Engineer: The target is a STAS/SEC14 domain-containing protein from Actinomycetota, possibly a single domain of it, and the binder is an 80-residue minibinder.

Target sequence: MAQKLPESSGSVVGFHIPKIMEKSDYAELTPELESIVAEFGHVELLCDMRDFRWEKASAWGADLAFGKEFHGKITKMAIVGDSLPDEALAVLAKPFYAREVKYFSDPADAWDWLRADAG

Starting binder sequence: EDFFESLLELLKKLAELIEKSSREEYRDKLLEQAKALRKFFKEEVRKAGGDEKAEEVFREFKKAYRRLIEIYEEKEEEDQ

Co-folded model of the target and the binder:
């Protein structure tokens, strides 16, 4: 199941994404992001997708609802995974839901990017 | 407002991935995702209740969806 990462702080939150993403995994993500957005007005999201392979069809409704709820509120999305599954499975990461998306092989670089000031 | 445009862009990405994929099982999964997206988009347009911009983007979505189906069928023919 999706698990919040201990490096999360402030408006920056990270999750480990399981090999098979299910509807219940969005129940783990949503309250965390809602709380951050309520406090800060935006969220920077890290998805550790190094183990990810695909998403169950039963989760696709929840996936799209997640995208709708947080549309315009995720300012940065970092995807950790140098050798992601082929194009079919990578689409499920939904990078278009965020204003800016970057891919990283090293999670430390991803955290640095999410926390960096623009100046 | 730009939410509907983002859904259209997602569909176009799915079509691009179907066209580039050499594996039938992944194309099938992409097609099923496109079907779920169409169902979701249609419901969201209905909830928008006559929003002219939403209807316009949905018309473009339907055209892109037809093109995605054509691409899928062409790739399946090539694999036979």
């Amino acid at each position: 199941m999706a698990q919040k990462l201990p490096e999360s702080s402030g408006s920056v939150v990270g999750f480990h994404i399981p090999k098979i993403m299910e509807k219940s995994d969005y129940a783990e993500l949503t309250p965390e992001l809602e709380s951050i957005v309520a406090e800060f007005g935006h969220v920077e999201l890290l998805c550790d997708m190094r183990d990810f392979r695909w998403e169950k069809a039963s989760a696709w409704g929840a996936d799209l609802a997640f995208g709708k709820e947080f549309h315009g509120k995720i300012t940065k999305m970092a995807i950790v995974g140098d050798s992601l599954p082929d194009e079919a499975l990578a689409v499920l990461a939904k990078p278009f839901y965020a204003r800016e998306v970057k891919y990283f092989s090293d999670p430390a670089d991803a955290w640095d990017w999410l926390r960096a000031d623009a100046g | 407002e730009d939410f509907f445009e983002s859904l259209l862009e997602l569909l176009k990405k799915l079509a691009e991935l179907i066209e580039k994929s050499s594996r039938e099982e992944y194309r099938d999964k992409l097609l099923e995702q496109a079907k779920a997206l169409r169902k979701f988009f249609k419901e969201e347009v209905r909830k928008a209740g006559g929003d002219e911009k939403a209807e316009e983007v949905f018309r473009e979505f339907k055209k892109a969806y037809r093109r995605l189906i054509e691409i899928y069928e062409e790739k399946e023919e090539e694999d036979q």

How does the starting design sit?

Analyst: Every structure here, and every gain, loss or tie in affinity, is a computed estimate rather than a measurement. Two binder helices meet the target. On the first, Phe3 rests against the target's Lys68 and His71, Ser6 and Leu7 against Phe96, Leu10 against Lys94 and Phe96, and Leu14 against Val91. The binder's Arg23, in the connecting loop, forms a salt bridge with Asp86.

On the second helix, Tyr26 meets the target's Asp86 and Leu89, Gln33 and Ala36 meet Trp60, and Phe40 covers Leu64, Ala65 and Lys68. The binder's Glu44 pairs with Lys68, while its Lys47 brings a like charge nearby.

Engineer: Each substitution is made in the binder and compared with the parent sequence, meaning the best design so far. What about Leu37Tyr, where the second-helix leucine only grazes the target's Leu64?

Analyst: Predicted affinity is about unchanged, so the parent stays. Tyrosine packs against Leu64 and the binder shifts. Its Phe3 reaches Gly67, and its Gln33 hydrogen-bonds to the backbone of Ala90 and Val91, but Ser6 leaves Phe96 and Leu10 leaves Lys94. The new contacts may simply offset the lost ones.

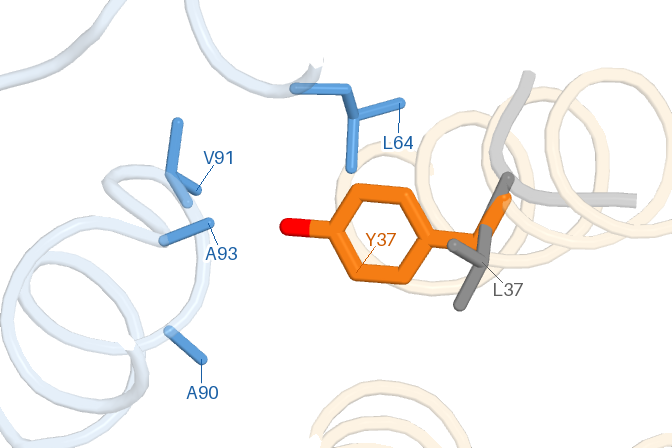
Leu37Tyr beside the target's Leu64, Ala90, Val91 and Ala93, with the old side chain gray, the new one orange and target residues blue. Dashes in these pictures mark polar contacts in a single prediction; the text goes by what most predictions agree on, which may be fewer bonds.

Engineer: And Leu37Trp, replacing the same light contact with Leu64?

Analyst: That is expected to reduce affinity, and it is dropped. No reliable binding arrangement emerges. Perhaps the site can adjust to a tyrosine but lacks room for tryptophan's fused rings.

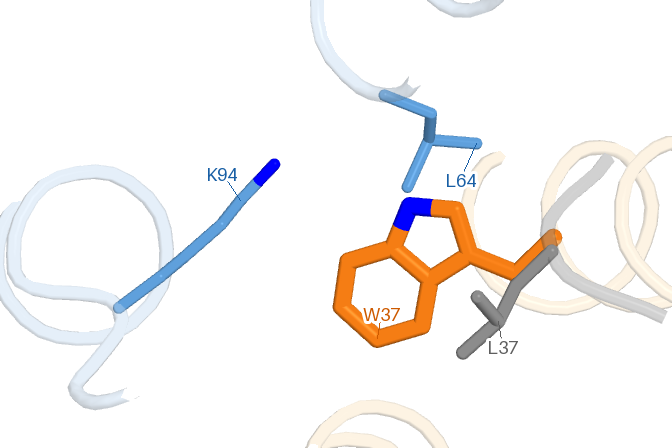
Leu37Trp with the target's Leu64 and Lys94.

Engineer: On the first helix, Phe3 lies against the target's Lys68 and His71. What does Phe3Lys do?

Analyst: It gives a predicted loss, with the binder's placement left uncertain. An aromatic ring can lie along a lysine's hydrocarbon stem and against a histidine. The substitution probably forfeits that packing, and may also set a positive charge beside Lys68.

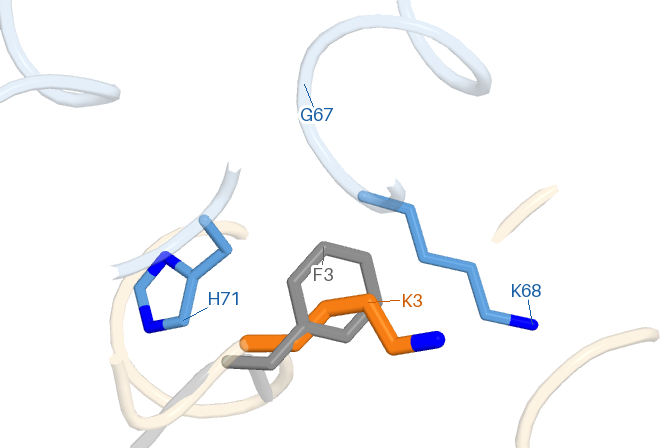
Phe3Lys laid onto the parent's pose, near the target's Gly67, Lys68 and His71.

Engineer: How does Tyr26His fare? That tyrosine, on the second helix, contacts the target's Asp86 and Leu89.

Analyst: The prediction is essentially a tie, and tyrosine stays. Histidine keeps Asp86 and trades Leu89 for Glu87. A smaller polar ring seems to serve about as well beside these acidic residues.

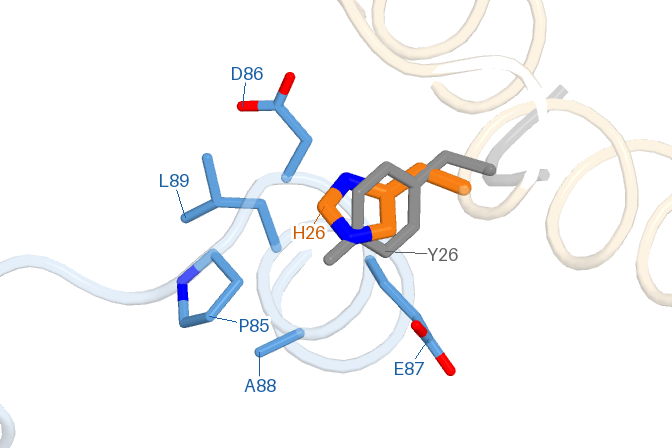
Tyr26His with the target's Pro85, Asp86, Glu87, Ala88 and Leu89.

Engineer: What about Phe3Ser, at the ring that meets Lys68 and His71?

Analyst: Affinity is expected to fall, and the variant has no dependable pose. Serine is uncharged, so repulsion cannot explain both results at this position. Loss of the ring's broad packing surface fits both, and Phe3 is retained.

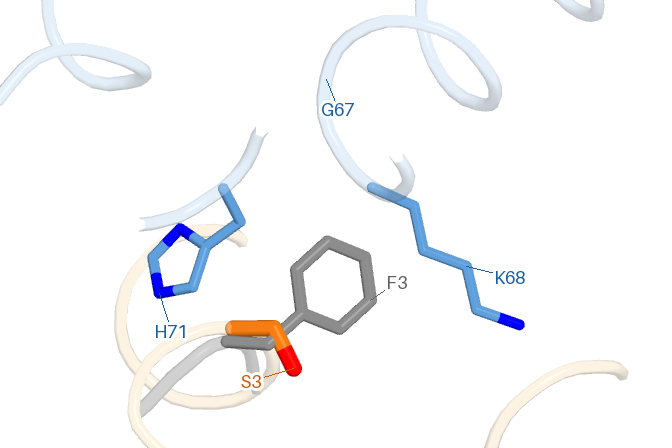
Phe3Ser laid onto the parent's pose, near the target's Gly67, Lys68 and His71.

Engineer: Gln33 sits on the second helix against the target's Trp60. What happens with Gln33Met?

Analyst: This is expected to enhance affinity, and it becomes the parent sequence. Methionine also lies against Trp60, while the binder's Leu10 loses touch with Lys94. With the partner unchanged, the likely explanation is chemistry: a flexible, nonpolar side chain can fit against tryptophan without the cost of stripping water from an amide.

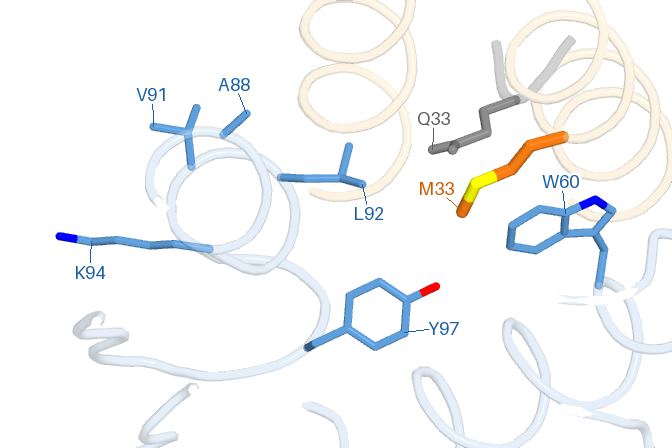
Gln33Met with the target's Trp60, Ala88, Val91, Leu92, Lys94 and Tyr97.

Engineer: Take Lys13Glu + Leu14Val + Glu32Gln + Phe40Trp. In this parent, Lys13 hydrogen-bonds to the target backbone at Val91 and Lys94 and packs against Val91 and Leu92. Leu14 meets Leu92, Glu32 brushes Trp60, and Phe40 rests on Leu64 and Lys68.

Analyst: The set brings a large predicted loss and is discarded. No convincing complex forms. Glutamate cannot donate lysine's hydrogen bonds, valine shortens a hydrophobic contact, and tryptophan may crowd position 40, but the variant cannot tell us which matters.

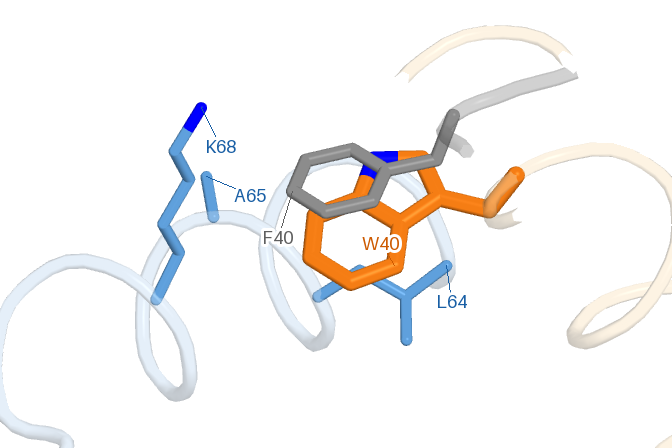
Phe40Trp, one substitution in this variant, with the target's Leu64, Ala65 and Lys68.

Engineer: And Lys13Leu alone, at that first-helix lysine with the backbone hydrogen bonds?

Analyst: A loss is predicted, so lysine stays. Leucine still packs against the target's Val91, but the hydrogen bonds and the Leu92 contact disappear. In this pose, lysine's reach and its amino group appear more useful than extra hydrophobicity.

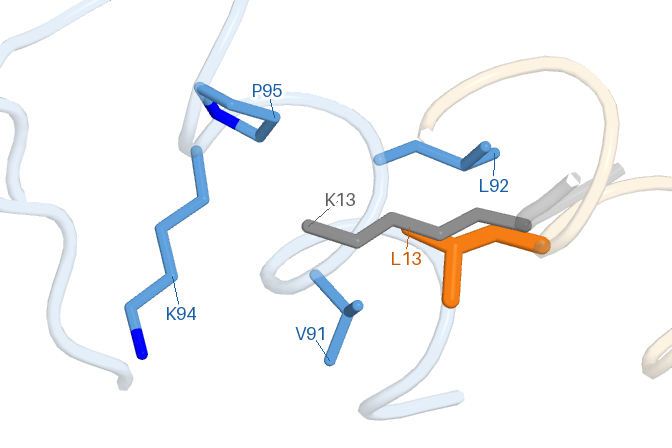
Lys13Leu with the target's Val91, Leu92, Lys94 and Pro95.

Engineer: What does Phe40Pro do, where the ring covers the target's Leu64 and Lys68?

Analyst: It is expected to reduce affinity sharply, and the binder cannot be placed with confidence. Proline removes the ring and lacks the backbone NH that a helix uses for hydrogen bonding. Both the contact and the second helix probably suffer.

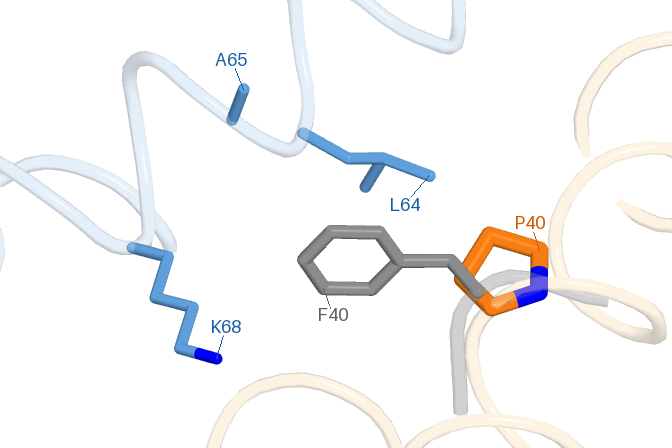
Phe40Pro with the target's Leu64, Ala65 and Lys68.

Engineer: One turn along, Glu44 packs against the target's Lys68 and forms a salt bridge with it. What about Glu44Pro?

Analyst: The predicted loss is large, with no trustworthy pose. The charge pair is no longer possible, but proline may also distort the helix, so this does not reveal what the salt bridge alone is worth. Neither proline is kept.

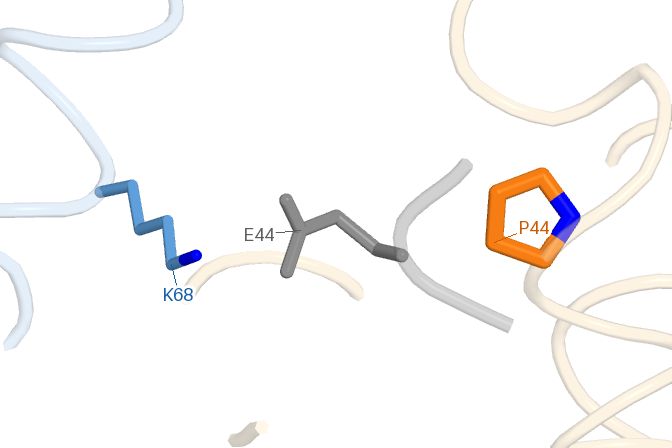
Glu44Pro laid onto the parent's pose, beside the target's Lys68.

Engineer: Consider Asp2Ala + Leu10Ala + Lys29Leu + Glu32Gln. Asp2 skims the target's His71, Leu10 packs against Leu92 and Phe96, Lys29 lies on Trp54, and Glu32 brushes Trp60.

Analyst: Predicted affinity drops steeply, and the parent stands. The binding arrangement is unresolved. Shrinking Leu10 to alanine could leave a gap in the hydrophobic contact, though any of the other substitutions may contribute.

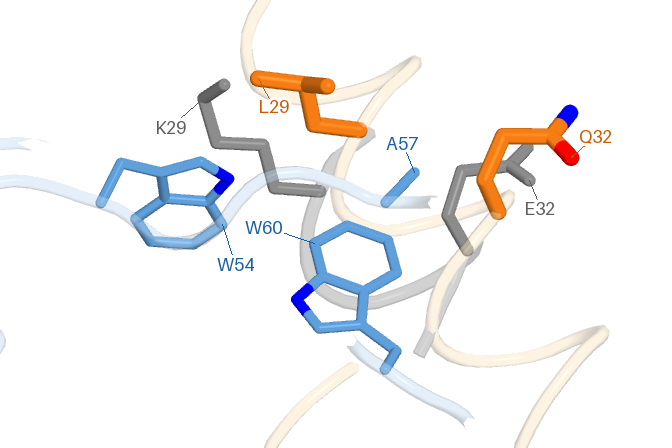
Lys29Leu and Glu32Gln from this variant, with the target's Trp54, Ala57 and Trp60.

Engineer: What about Leu7Gln + Glu9Gln + Leu10Ile + Leu37Tyr? Leu7 contacts the target's Phe96, Glu9 grazes Pro95, Leu10 meets Leu92 and Phe96, and Leu37 now packs against Leu64.

Analyst: This combination is expected to reduce affinity greatly and is set aside. It yields no reliable pose. Both leucines facing Phe96 change at once, one to a polar residue, which is a plausible cause. Leu37Tyr was neutral in the starting design, but that need not hold here.

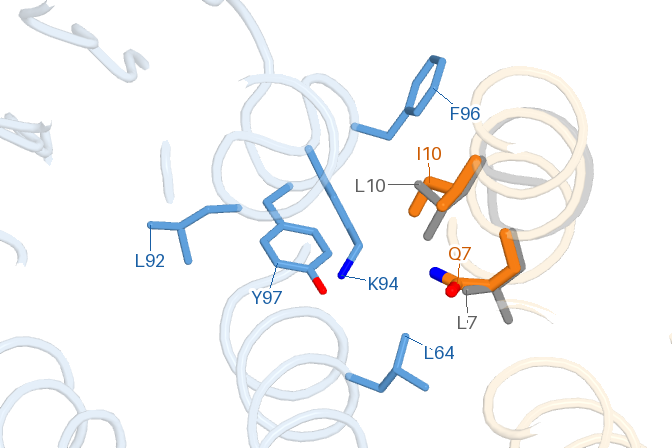
Leu10Ile and Leu7Gln from this variant, with the target's Leu64, Leu92, Lys94, Phe96 and Tyr97.

Engineer: How does Leu10Ile do by itself, at that contact with Leu92 and Phe96?

Analyst: It gives a predicted loss, smaller than the combination's, and leucine stays. Isoleucine keeps Phe96 but loses Leu92. The two side chains are isomers, so shape probably matters: isoleucine branches closer to the backbone, which changes its reach and suits a helix somewhat less.

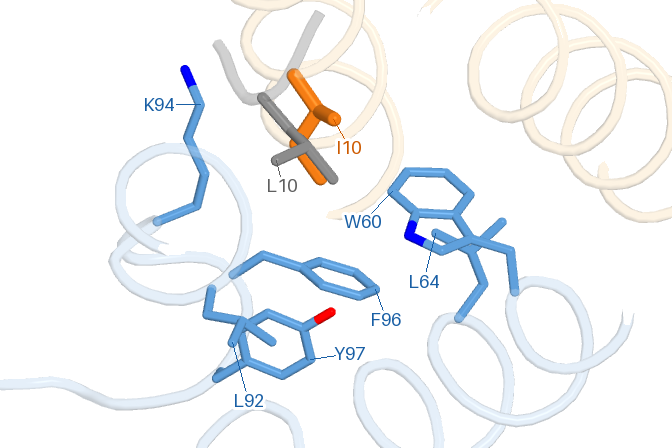
Leu10Ile with the target's Trp60, Leu64, Leu92, Lys94, Phe96 and Tyr97.

Engineer: In the current parent, Tyr26 has no persistent contact with the target. What comes of Tyr26Arg?

Analyst: A predicted gain, and it is carried forward alongside Met33. Arginine only brushes the target's Pro85, and the binder's Lys29 loses its packing against Trp54, so the contacts do not explain the result. Longer-range attraction to the target's Asp86 and Glu87 is one possibility.

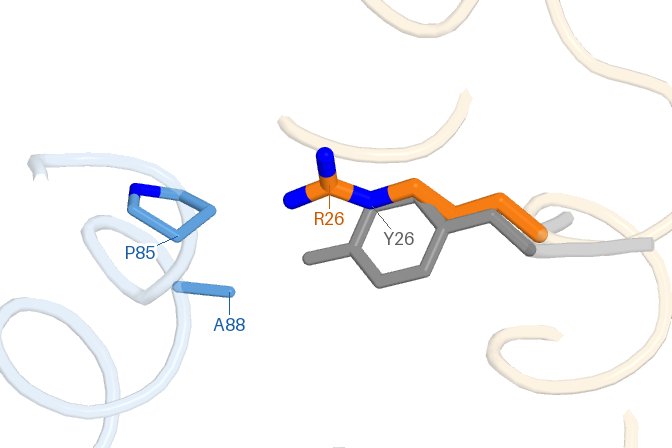
Tyr26Arg with the target's Pro85 and Ala88.

Engineer: Take Glu1Asp + Ser6Gly + Lys29Asp + Ala36Val. Glu1, at the binder's tip, has no lasting contact. Ser6 rests on the target's Pro95 and Phe96, Lys29 grazes Trp54, and Ala36 lies against Trp60.

Analyst: Together they are expected to enhance affinity, and this becomes the parent sequence. Val36 stays against Trp60. The rest touch lightly: Asp1 at His71, Gly6 at Phe96, and Asp29 at Trp54 and Ala57.

The binder also shifts. Its Phe3 gains Gly67 and Tyr97, and Leu10 regains Lys94 while leaving Leu92. Glu9 no longer packs against Pro95, and Lys13 loses its hydrogen bond to Val91. Valine may cover Trp60 better, and glycine may let the first helix settle differently, but no single substitution can be credited.

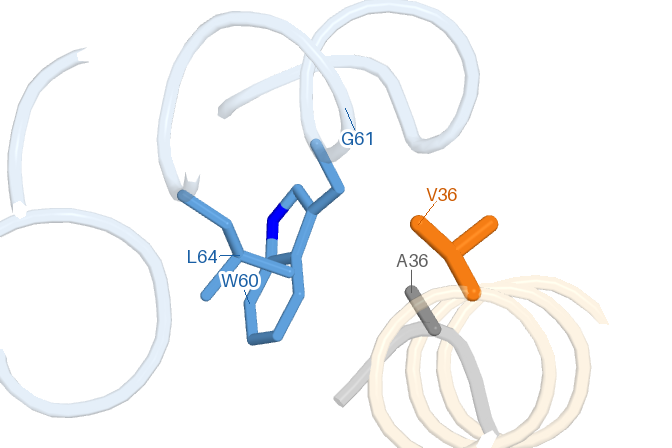
Ala36Val, one substitution in this variant, with the target's Trp60, Gly61 and Leu64.

Engineer: And Leu7Met, where the first-helix leucine packs against the target's Phe96?

Analyst: The prediction is a large loss, so Leu7 remains. Methionine makes only glancing contact with Phe96. Being nonpolar is apparently not enough here, and leucine's compact, branched end may fit the ring better.

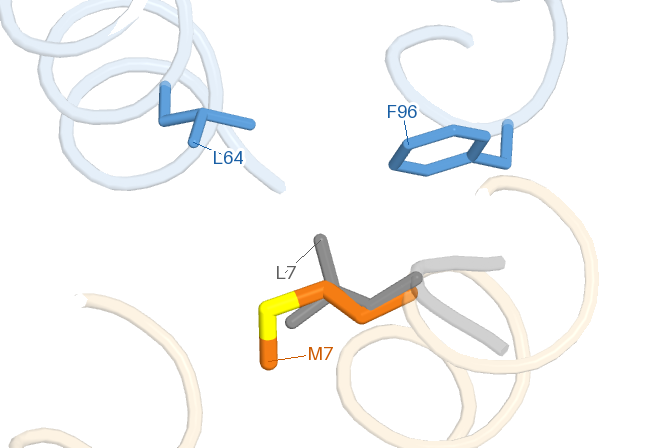
Leu7Met with the target's Leu64 and Phe96.

Engineer: Which design is best overall?

Analyst: The one carrying Glu1Asp + Ser6Gly + Tyr26Arg + Lys29Asp + Gln33Met + Ala36Val. It shows a large predicted gain over the start, and its interface is modelled with confidence.

Its sequence is: DDFFEGLLELLKKLAELIEKSSREERRDDLLEMAKVLRKFFKEEVRKAGGDEKAEEVFREFKKAYRRLIEIYEEKEEEDQ

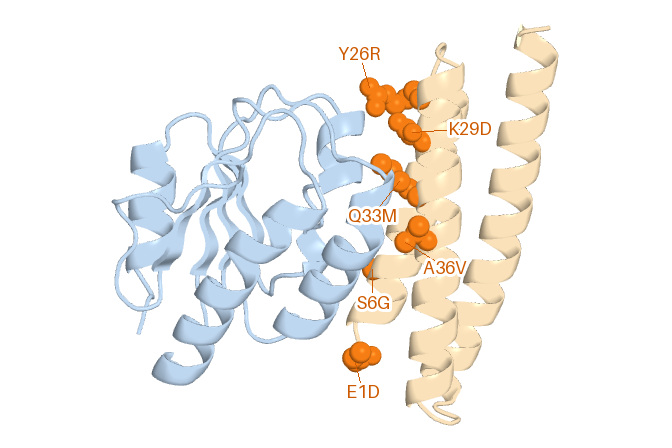
The whole final complex, with the target pale blue, the binder pale orange and side chains that differ from the start as orange spheres.

Engineer: What does this target want from a binder?

Analyst: The predictions favor closely fitted nonpolar side chains over its aromatic residues. On the binder's first helix, that means an aromatic Phe3 against the target's Gly67, Lys68, His71, Phe96 and Tyr97, and leucines at 7 and 10 against Phe96. In the final model, Leu10 and Leu14 also reach Trp60, and Leu17 meets Glu87.

On the second helix, they favor flexible, nonpolar Met33, which ends up among the target's Trp54, Ala57, Trp60 and Val91. Val36 lies on Trp60, Leu37 on Leu64, and Phe40 on Leu64 and Ala65, with Leu30 at Trp54 and Glu32 at Ala57. Complementary charges flank this patch: the binder's Arg26 pairs with Glu87 in the final model, and its Glu44 with Lys68.

They argue against proline at binder positions 40 and 44, lysine or serine at 3, tryptophan at 37, and leucine at 13. Even conservative swaps, methionine at 7 or isoleucine at 10, bring predicted losses, so the surface around Phe96 seems to need the right shape as well as hydrophobicity.